Engineer: How does a helical binder grip a site made partly of glycine-rich loop, with few side chains to hold and charges of both signs nearby? That is the problem on the Mrr restriction system protein from Methanobrevibacter, and the starting point is an 81-residue minibinder.

Target sequence: MVSDIIDYPSDNFFKLIIDLLVSMGYGGGRKQTQSNLKIMDNKTIFVEGIINEDILGLRKIYLKAIQSKDNISQDEIQDFMKKLNTCNAENGILITTSDFEINEFTKNNNIRLINGSELINLISEYGT

Starting binder: MSRVQRGARRYLRYIIRLVKRAMKSAGKSDSEFEENKRYLKGVYRRALKEGKIKTPKQLRNLRKYFDRFLRRLRKELKKEQ

In silico complex, binder last:
């Protein structure tokens, strides 16, 4: 099942991420969520942007979702945290279709790390 | 389910009805309505999971969120006509 998502055409991966976020009540609605995210191809395919936490738009979330078979390194997690600290966002969500290297989830109240297994569970739970 | 949570669920159903009516009157597709319904249900479920539907004040805040969504939607629908 995770391998299925890894092999998605990039447009389908983009749609999946948007659908999931909307179903979880993020972004203020589909139009707003889609307009705040871009799909990128820079050595890997990923979705990135700053979305609204809710309809009020007062709090922001820095979102990055990586479509890759390679695990996400600690350096990449640190780069994500650096970007979060410099952008206009209170919280971060980092998603990978694979896993996080060393699987050391530094507890950080501002960041949620979602690996491929959790991504599948969320998709099932929210019916996307 | 607490009294506050039941109130939130009733208001969610009410708001979904109003959204459906407004979108149908504006000629929007069932698919477009279902997207809005899914989002509104998502807001309710996330608020439950985050413990934000426990007090009357929290219920009022949630109702304000739903009301603002409907107002924005009506404005967008009117602009497209």

Analyst: Every structure and binding outcome here is predicted, not measured. The binder's second helix lies along target residues Val22 to Arg30 and reaches Glu125 and Tyr126. Its third helix meets the target's Lys31, Gln32 and the loop carrying Ile55 and Leu56.

Engineer: With arginine in place of the binder's Glu35, is the variant a poorer binder?

Analyst: Yes, a far poorer one in the prediction. Glu35, on the second helix, forms a salt bridge with the target's Arg30, and the variant finds no convincing binding position. Turning that attraction into repulsion is the likely cause.

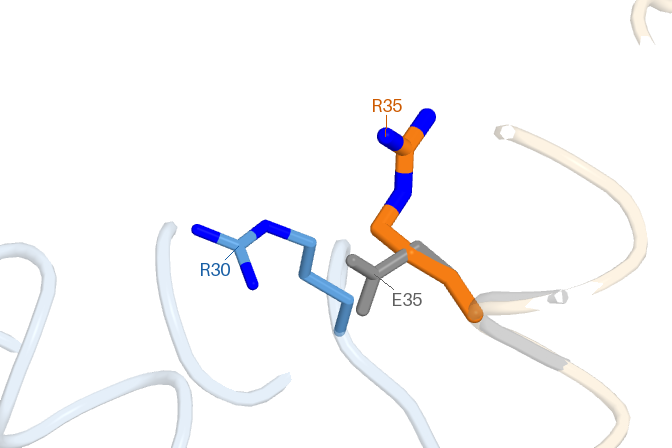
Arginine in place of Glu35, overlaid on the earlier pose near target Arg30, with the old side chain gray, the new one orange and target residues blue. The close-ups each come from a single predicted structure, whose polar contacts are dashed; the text follows the consensus of the predictions, so the two can differ.

Engineer: Do alanine in place of Gly42 and tryptophan in place of Arg72 make the association less stable?

Analyst: Yes, its predicted stability falls, and no reliable pose emerges. Gly42 grazes target Ser23 to Gly25, while Arg72, on the third helix, hydrogen-bonds to target Gln32 and the Gly28 backbone. Crowding or lost bonds could be responsible, but the swaps cannot be separated.

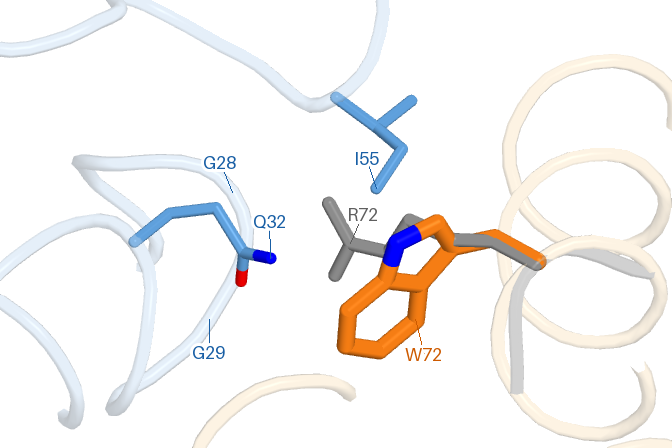
Tryptophan in place of Arg72, overlaid on the earlier pose near target Gly28, Gln32 and Ile55.

Engineer: Is phenylalanine in place of Arg38 predicted to bind more strongly?

Analyst: No, it appears to bind more weakly, with an uncertain placement. The binder's Arg38 hydrogen-bonds to target Ser23, which a phenyl ring cannot do. That may outweigh any relief from removing a positive charge near target Arg30.

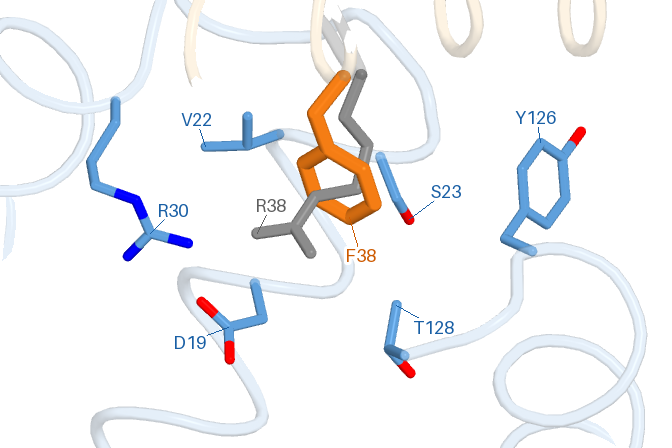
Phenylalanine in place of Arg38, with target Asp19, Val22, Ser23 and Arg30.

Engineer: Is tyrosine in place of Phe69 a help, a hindrance or neither?

Analyst: A predicted help, and it becomes the current lead. Phe69, on the third helix, rests against target Ile55, whereas tyrosine only brushes Ile55, Gly28 and Gly29. Elsewhere, the binder's Tyr39 and Arg45 gain hydrogen bonds to the backbones of target Gly28 and Glu125, so the benefit may be indirect.

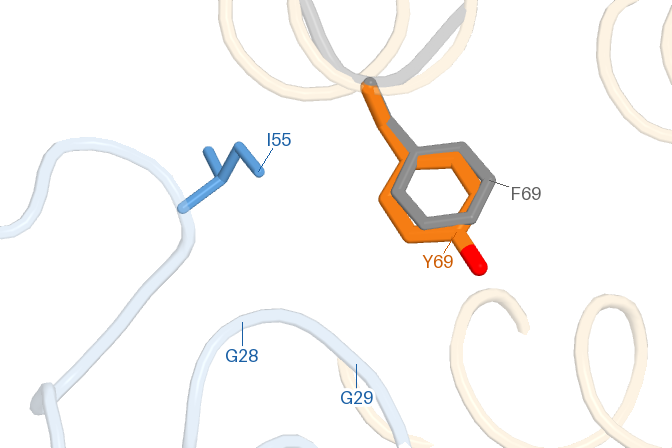
Tyrosine in place of Phe69, with target Gly28, Gly29 and Ile55.

Engineer: Does histidine in place of Gly42 reduce the binder's hold?

Analyst: Yes, the modelled hold is greatly reduced, leaving no dependable pose. Glycine lets the second helix pass close to target Ser23, Met24 and Gly25, and there is probably no room for a ring.

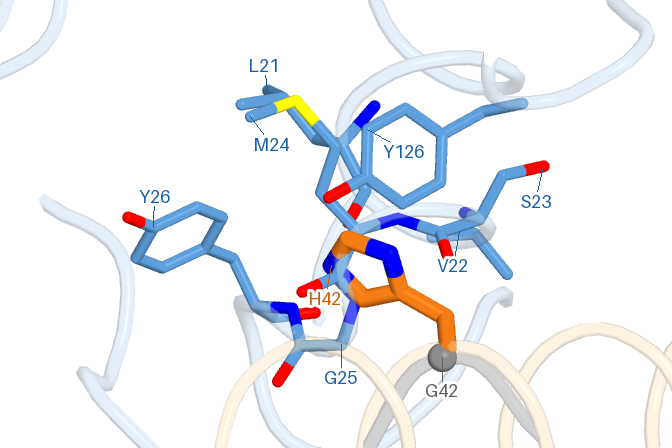
Histidine in place of Gly42, overlaid on the earlier pose near target Ser23, Met24 and Gly25.

Engineer: Does lysine in place of Glu35 give a poorer binder than the current lead?

Analyst: Yes, it is expected to be much poorer, and it has no settled position on the target. Like arginine, lysine gives up the salt bridge and faces target Arg30 with a positive charge.

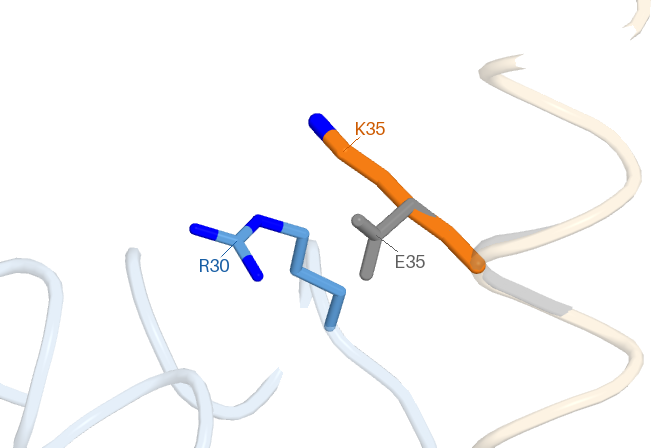
Lysine in place of Glu35, overlaid on the earlier pose near target Arg30.

Engineer: Is the association less stable with isoleucine in place of Val43?

Analyst: Yes, it is computed to be less stable. The binder's Val43 sits against target Gly25, but isoleucine makes only glancing contact with Gly25 and Met24. Tyr69 gains packing on target Ile55, while Arg45 loses its backbone bond to target Glu125. The extra carbon may nudge the second helix out of place.

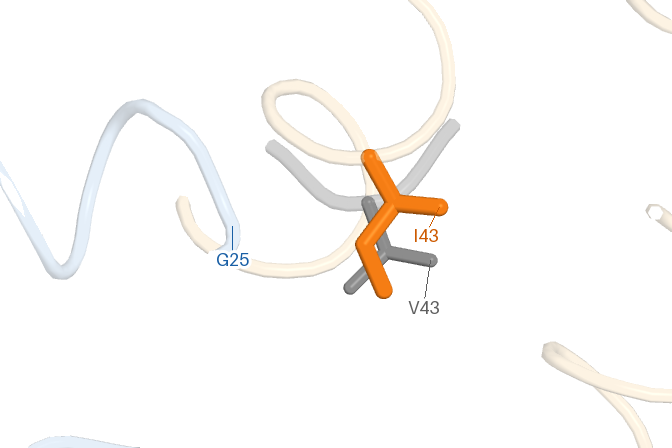
Isoleucine in place of Val43, with target Gly25.

Engineer: Do arginine in place of Glu35 and leucine in place of Tyr69 together strengthen binding?

Analyst: No, predicted binding is far weaker, with no credible pose. The pair removes both the bridge to target Arg30 and the ring beside target Ile55. The arginine is already very damaging alone, so this says little about leucine.

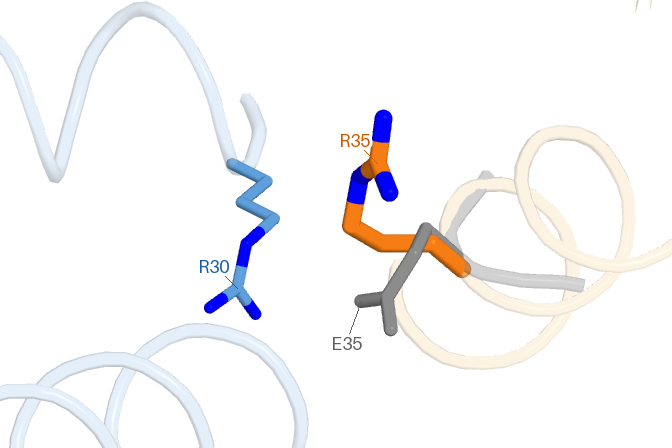
Arginine in place of Glu35, overlaid on the earlier pose near target Arg30.

Engineer: What is the verdict on isoleucine in place of Tyr69?

Analyst: A major hindrance in the prediction, with the binder's placement unresolved. Tyrosine's light contacts with target Gly28, Gly29 and Ile55 hardly explain so large a loss. Perhaps the ring fills space or supports the binder's helices in a way a shorter, branched chain cannot.

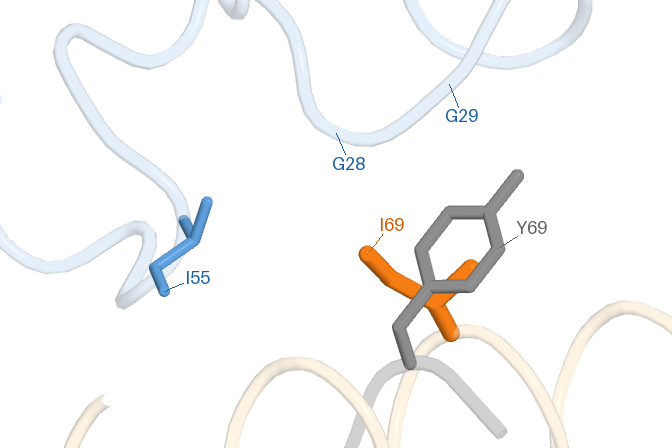
Isoleucine in place of Tyr69, overlaid on the earlier pose near target Gly28, Gly29 and Ile55.

Engineer: Does arginine in place of Glu50 loosen the hold?

Analyst: Yes, the predicted hold drops sharply, and no clear pose remains. Glu50, on the second helix, only skims target Tyr26, so its contacts do not account for this. It may help balance the binder's many positive charges.

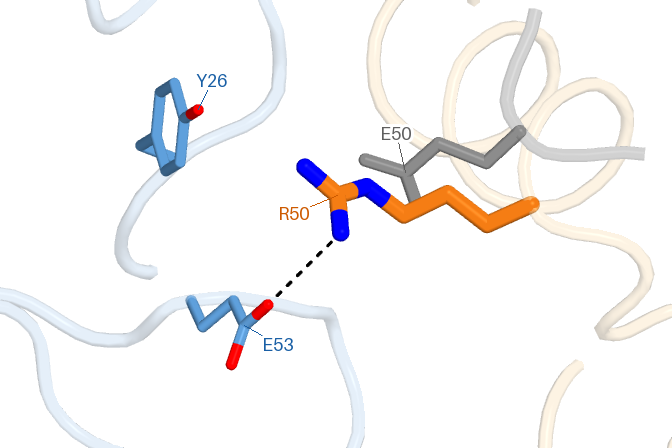
Arginine in place of Glu50, with target Tyr26 and Glu53.

Engineer: With tryptophan in place of Tyr39 and tyrosine in place of Arg72, is the variant a poorer binder?

Analyst: Yes, far poorer as modelled, without a trustworthy pose. The binder's Tyr39 lies across target Val22, Gly25, Gly28 and Gly29, and both it and Arg72 hydrogen-bond to the Gly28 backbone. Either new ring could disturb that arrangement.

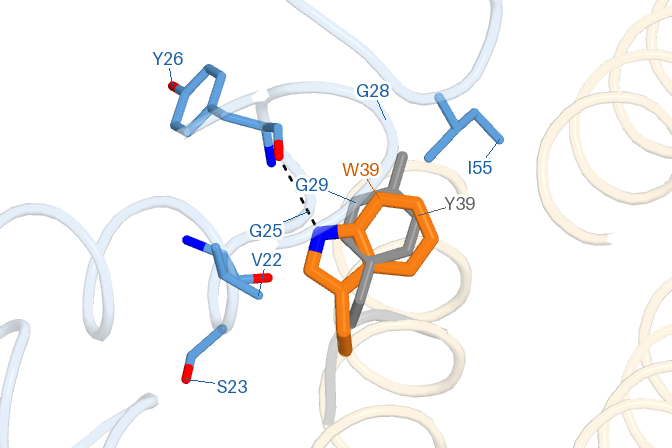
Tryptophan in place of Tyr39, with target Val22, Gly25, Gly28 and Gly29.

Engineer: Do arginine in place of Tyr39 and asparagine in place of Lys49 destabilize the association?

Analyst: No, predicted stability is about the same, and the current lead stays. Arg39 keeps contact with target Val22 and bonds to the Gly27 backbone instead of Gly28. Asn49 hydrogen-bonds to target Glu125, where lysine has a salt bridge plus a bond to Tyr126. These substitute bonds may make up for what is lost.

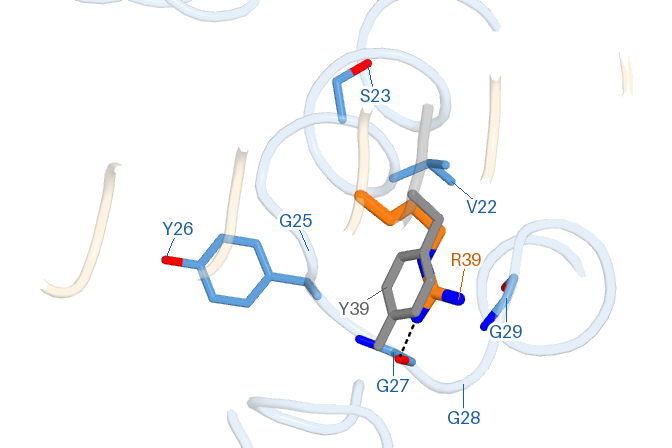
Arginine in place of Tyr39, with target Val22, Gly27 and Gly28.

Engineer: Is aspartate in place of Glu35 expected to bind more strongly?

Analyst: Yes, it appears to bind much more strongly, and it joins Tyr69 in the current lead. Both acids pack against target Arg30 and form the salt bridge, but aspartate no longer sits close to the target's negative Asp19. The shorter chain plausibly keeps the attraction while escaping the repulsion.

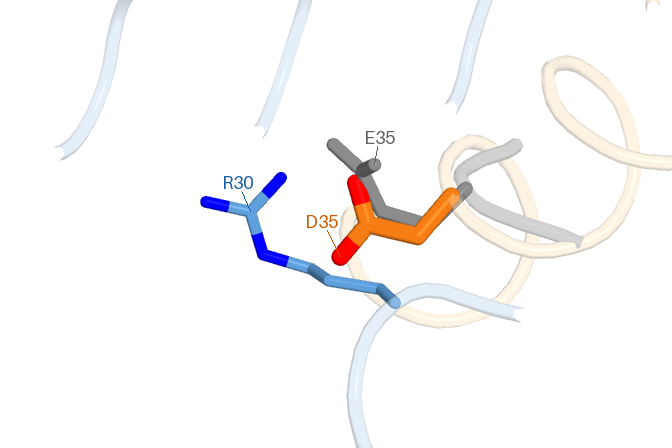
Aspartate in place of Glu35, with target Arg30.

Engineer: Do methionine in place of Arg68 and arginine in place of Lys75 help or hinder?

Analyst: They are predicted to help, and both carry forward. On the third helix, Met68 lies against target Leu56 as arginine does, while position 75 has no lasting target contact either way. The binder's Arg38 also picks up target Val22. An uncharged, oily chain should suit leucine, though neither swap is tested alone.

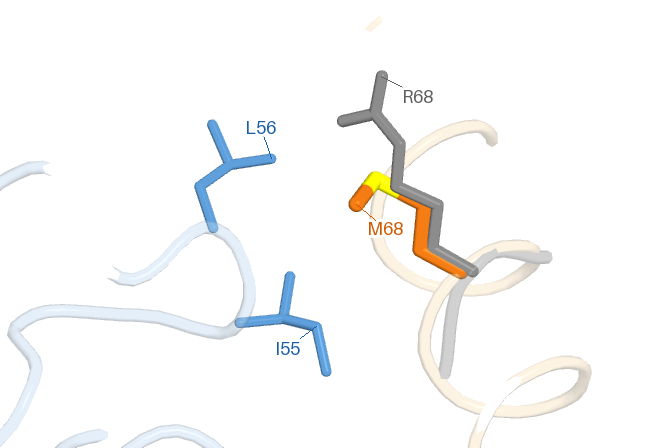
Methionine in place of Arg68, with target Ile55 and Leu56.

Engineer: Is the hold reduced by glutamine in place of Asp35?

Analyst: Yes, the computed hold is much weaker. Glutamine still touches target Arg30 but forms no salt bridge. This suggests that contact alone is not enough and the negative charge matters.

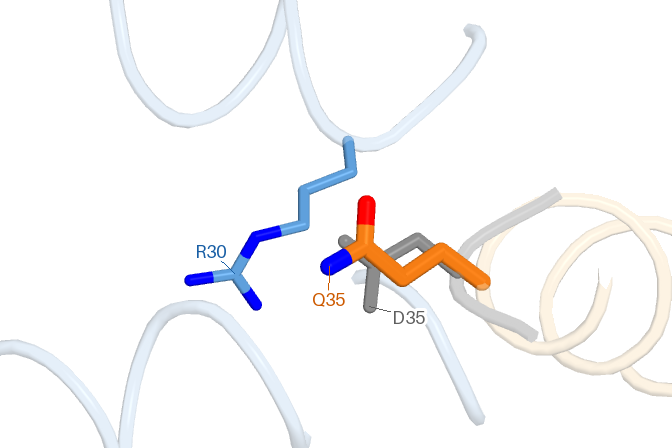
Glutamine in place of Asp35, with target Arg30.

Engineer: Does leucine in place of Tyr69, on its own, make a poorer binder?

Analyst: Yes, it is predicted to be far poorer, with no well-defined pose. In the current lead, Tyr69 packs against target Ile55. Neither leucine nor isoleucine stands in for it, which points to a need for an aromatic ring beyond simple hydrophobicity.

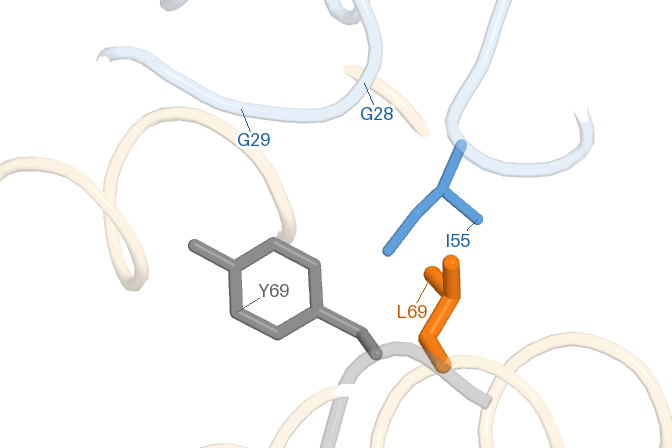
Leucine in place of Tyr69, with target Gly28, Gly29 and Ile55.

Engineer: Does glutamate in place of Tyr65 make the association less stable?

Analyst: No, the modelled association becomes more stable, and this is now the current lead. On the third helix, Glu65 keeps tyrosine's contact with target Ile55 and Leu56 and adds a hydrogen bond to the Ile55 backbone. The binder's Tyr39 also gains a bond to the target's Gly28 backbone and packing on Ile55. These gains seem to outweigh the nearby negative charge of target Asp54 and a lost salt bridge from binder Arg46 to target Glu53.

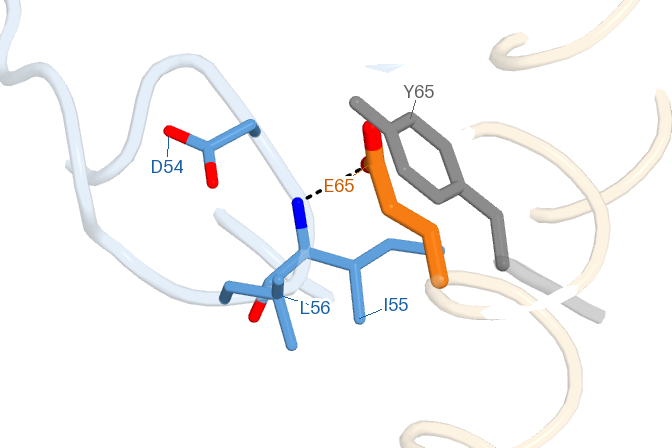
Glutamate in place of Tyr65, with target Asp54, Ile55 and Leu56.

Engineer: Do glutamate in place of Asp35 and isoleucine in place of Tyr39 give stronger binding?

Analyst: No, predicted binding is weaker. Glu35 keeps the bridge to target Arg30 but loses the packing. Ile39 retains only target Val22, giving up the glycine-rich loop, its backbone bond and Ile55. The earlier comparison of the two acids suggests glutamate contributes, and isoleucine's share is unclear.

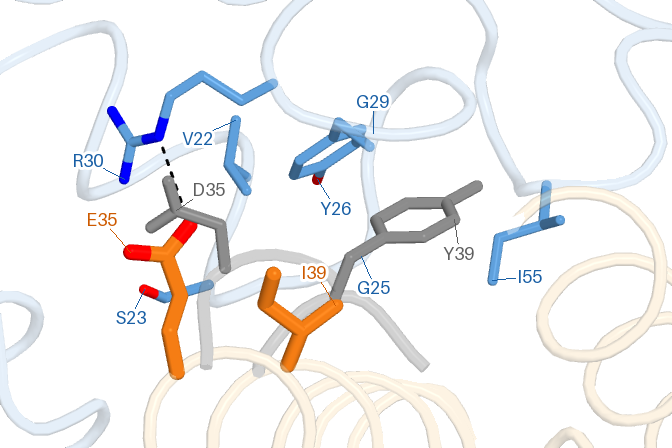
Isoleucine in place of Tyr39 and glutamate in place of Asp35, with target Val22, Gly25, Arg30 and Ile55.

Engineer: Which design is best overall?

Analyst: The one carrying Asp35, Glu65, Met68, Tyr69 and Arg75. It is predicted to bind far better than the start, with a confidently modelled interface.

Final binder: MSRVQRGARRYLRYIIRLVKRAMKSAGKSDSEFEDNKRYLKGVYRRALKEGKIKTPKQLRNLRKEFDMYLRRLRRELKKEQ

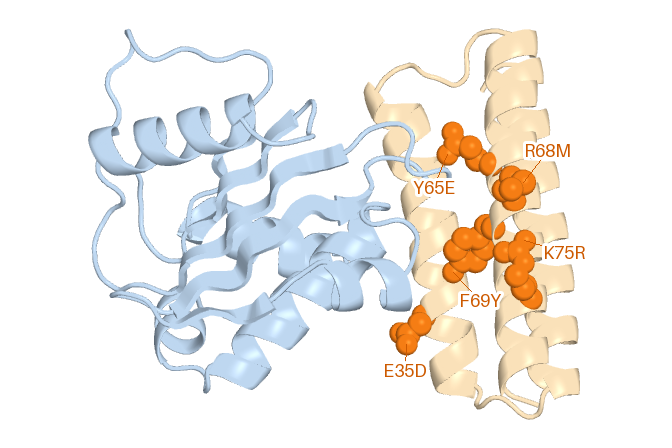
The final complex, with the target pale blue, the binder pale orange and side chains that differ from the start as orange spheres.

Engineer: So what does this target want from a binder?

Analyst: The predictions favor a short acid at binder position 35 facing target Arg30, and small residues, Gly42 and Val43, where the helix passes target Gly25. Beside target Ile55 and Leu56, they favor an aromatic ring at 69, preferably tyrosine, a backbone-bonding glutamate at 65 and probably methionine at 68.

The glycine-rich loop is held through its backbone by the binder's Tyr39, Arg46 and Arg72, although arginine at 39 is tolerated alongside Asn49. The binder's Arg45, Lys49 and Glu80 add salt bridges at the edges, to target Glu125 and Lys31.

The predictions argue against a positive or neutral residue at 35, added bulk at 42 or 43, branched aliphatic chains at 69, phenylalanine at 38 and arginine at 50. Rings at 72 also fare badly, but are seen only together with other swaps.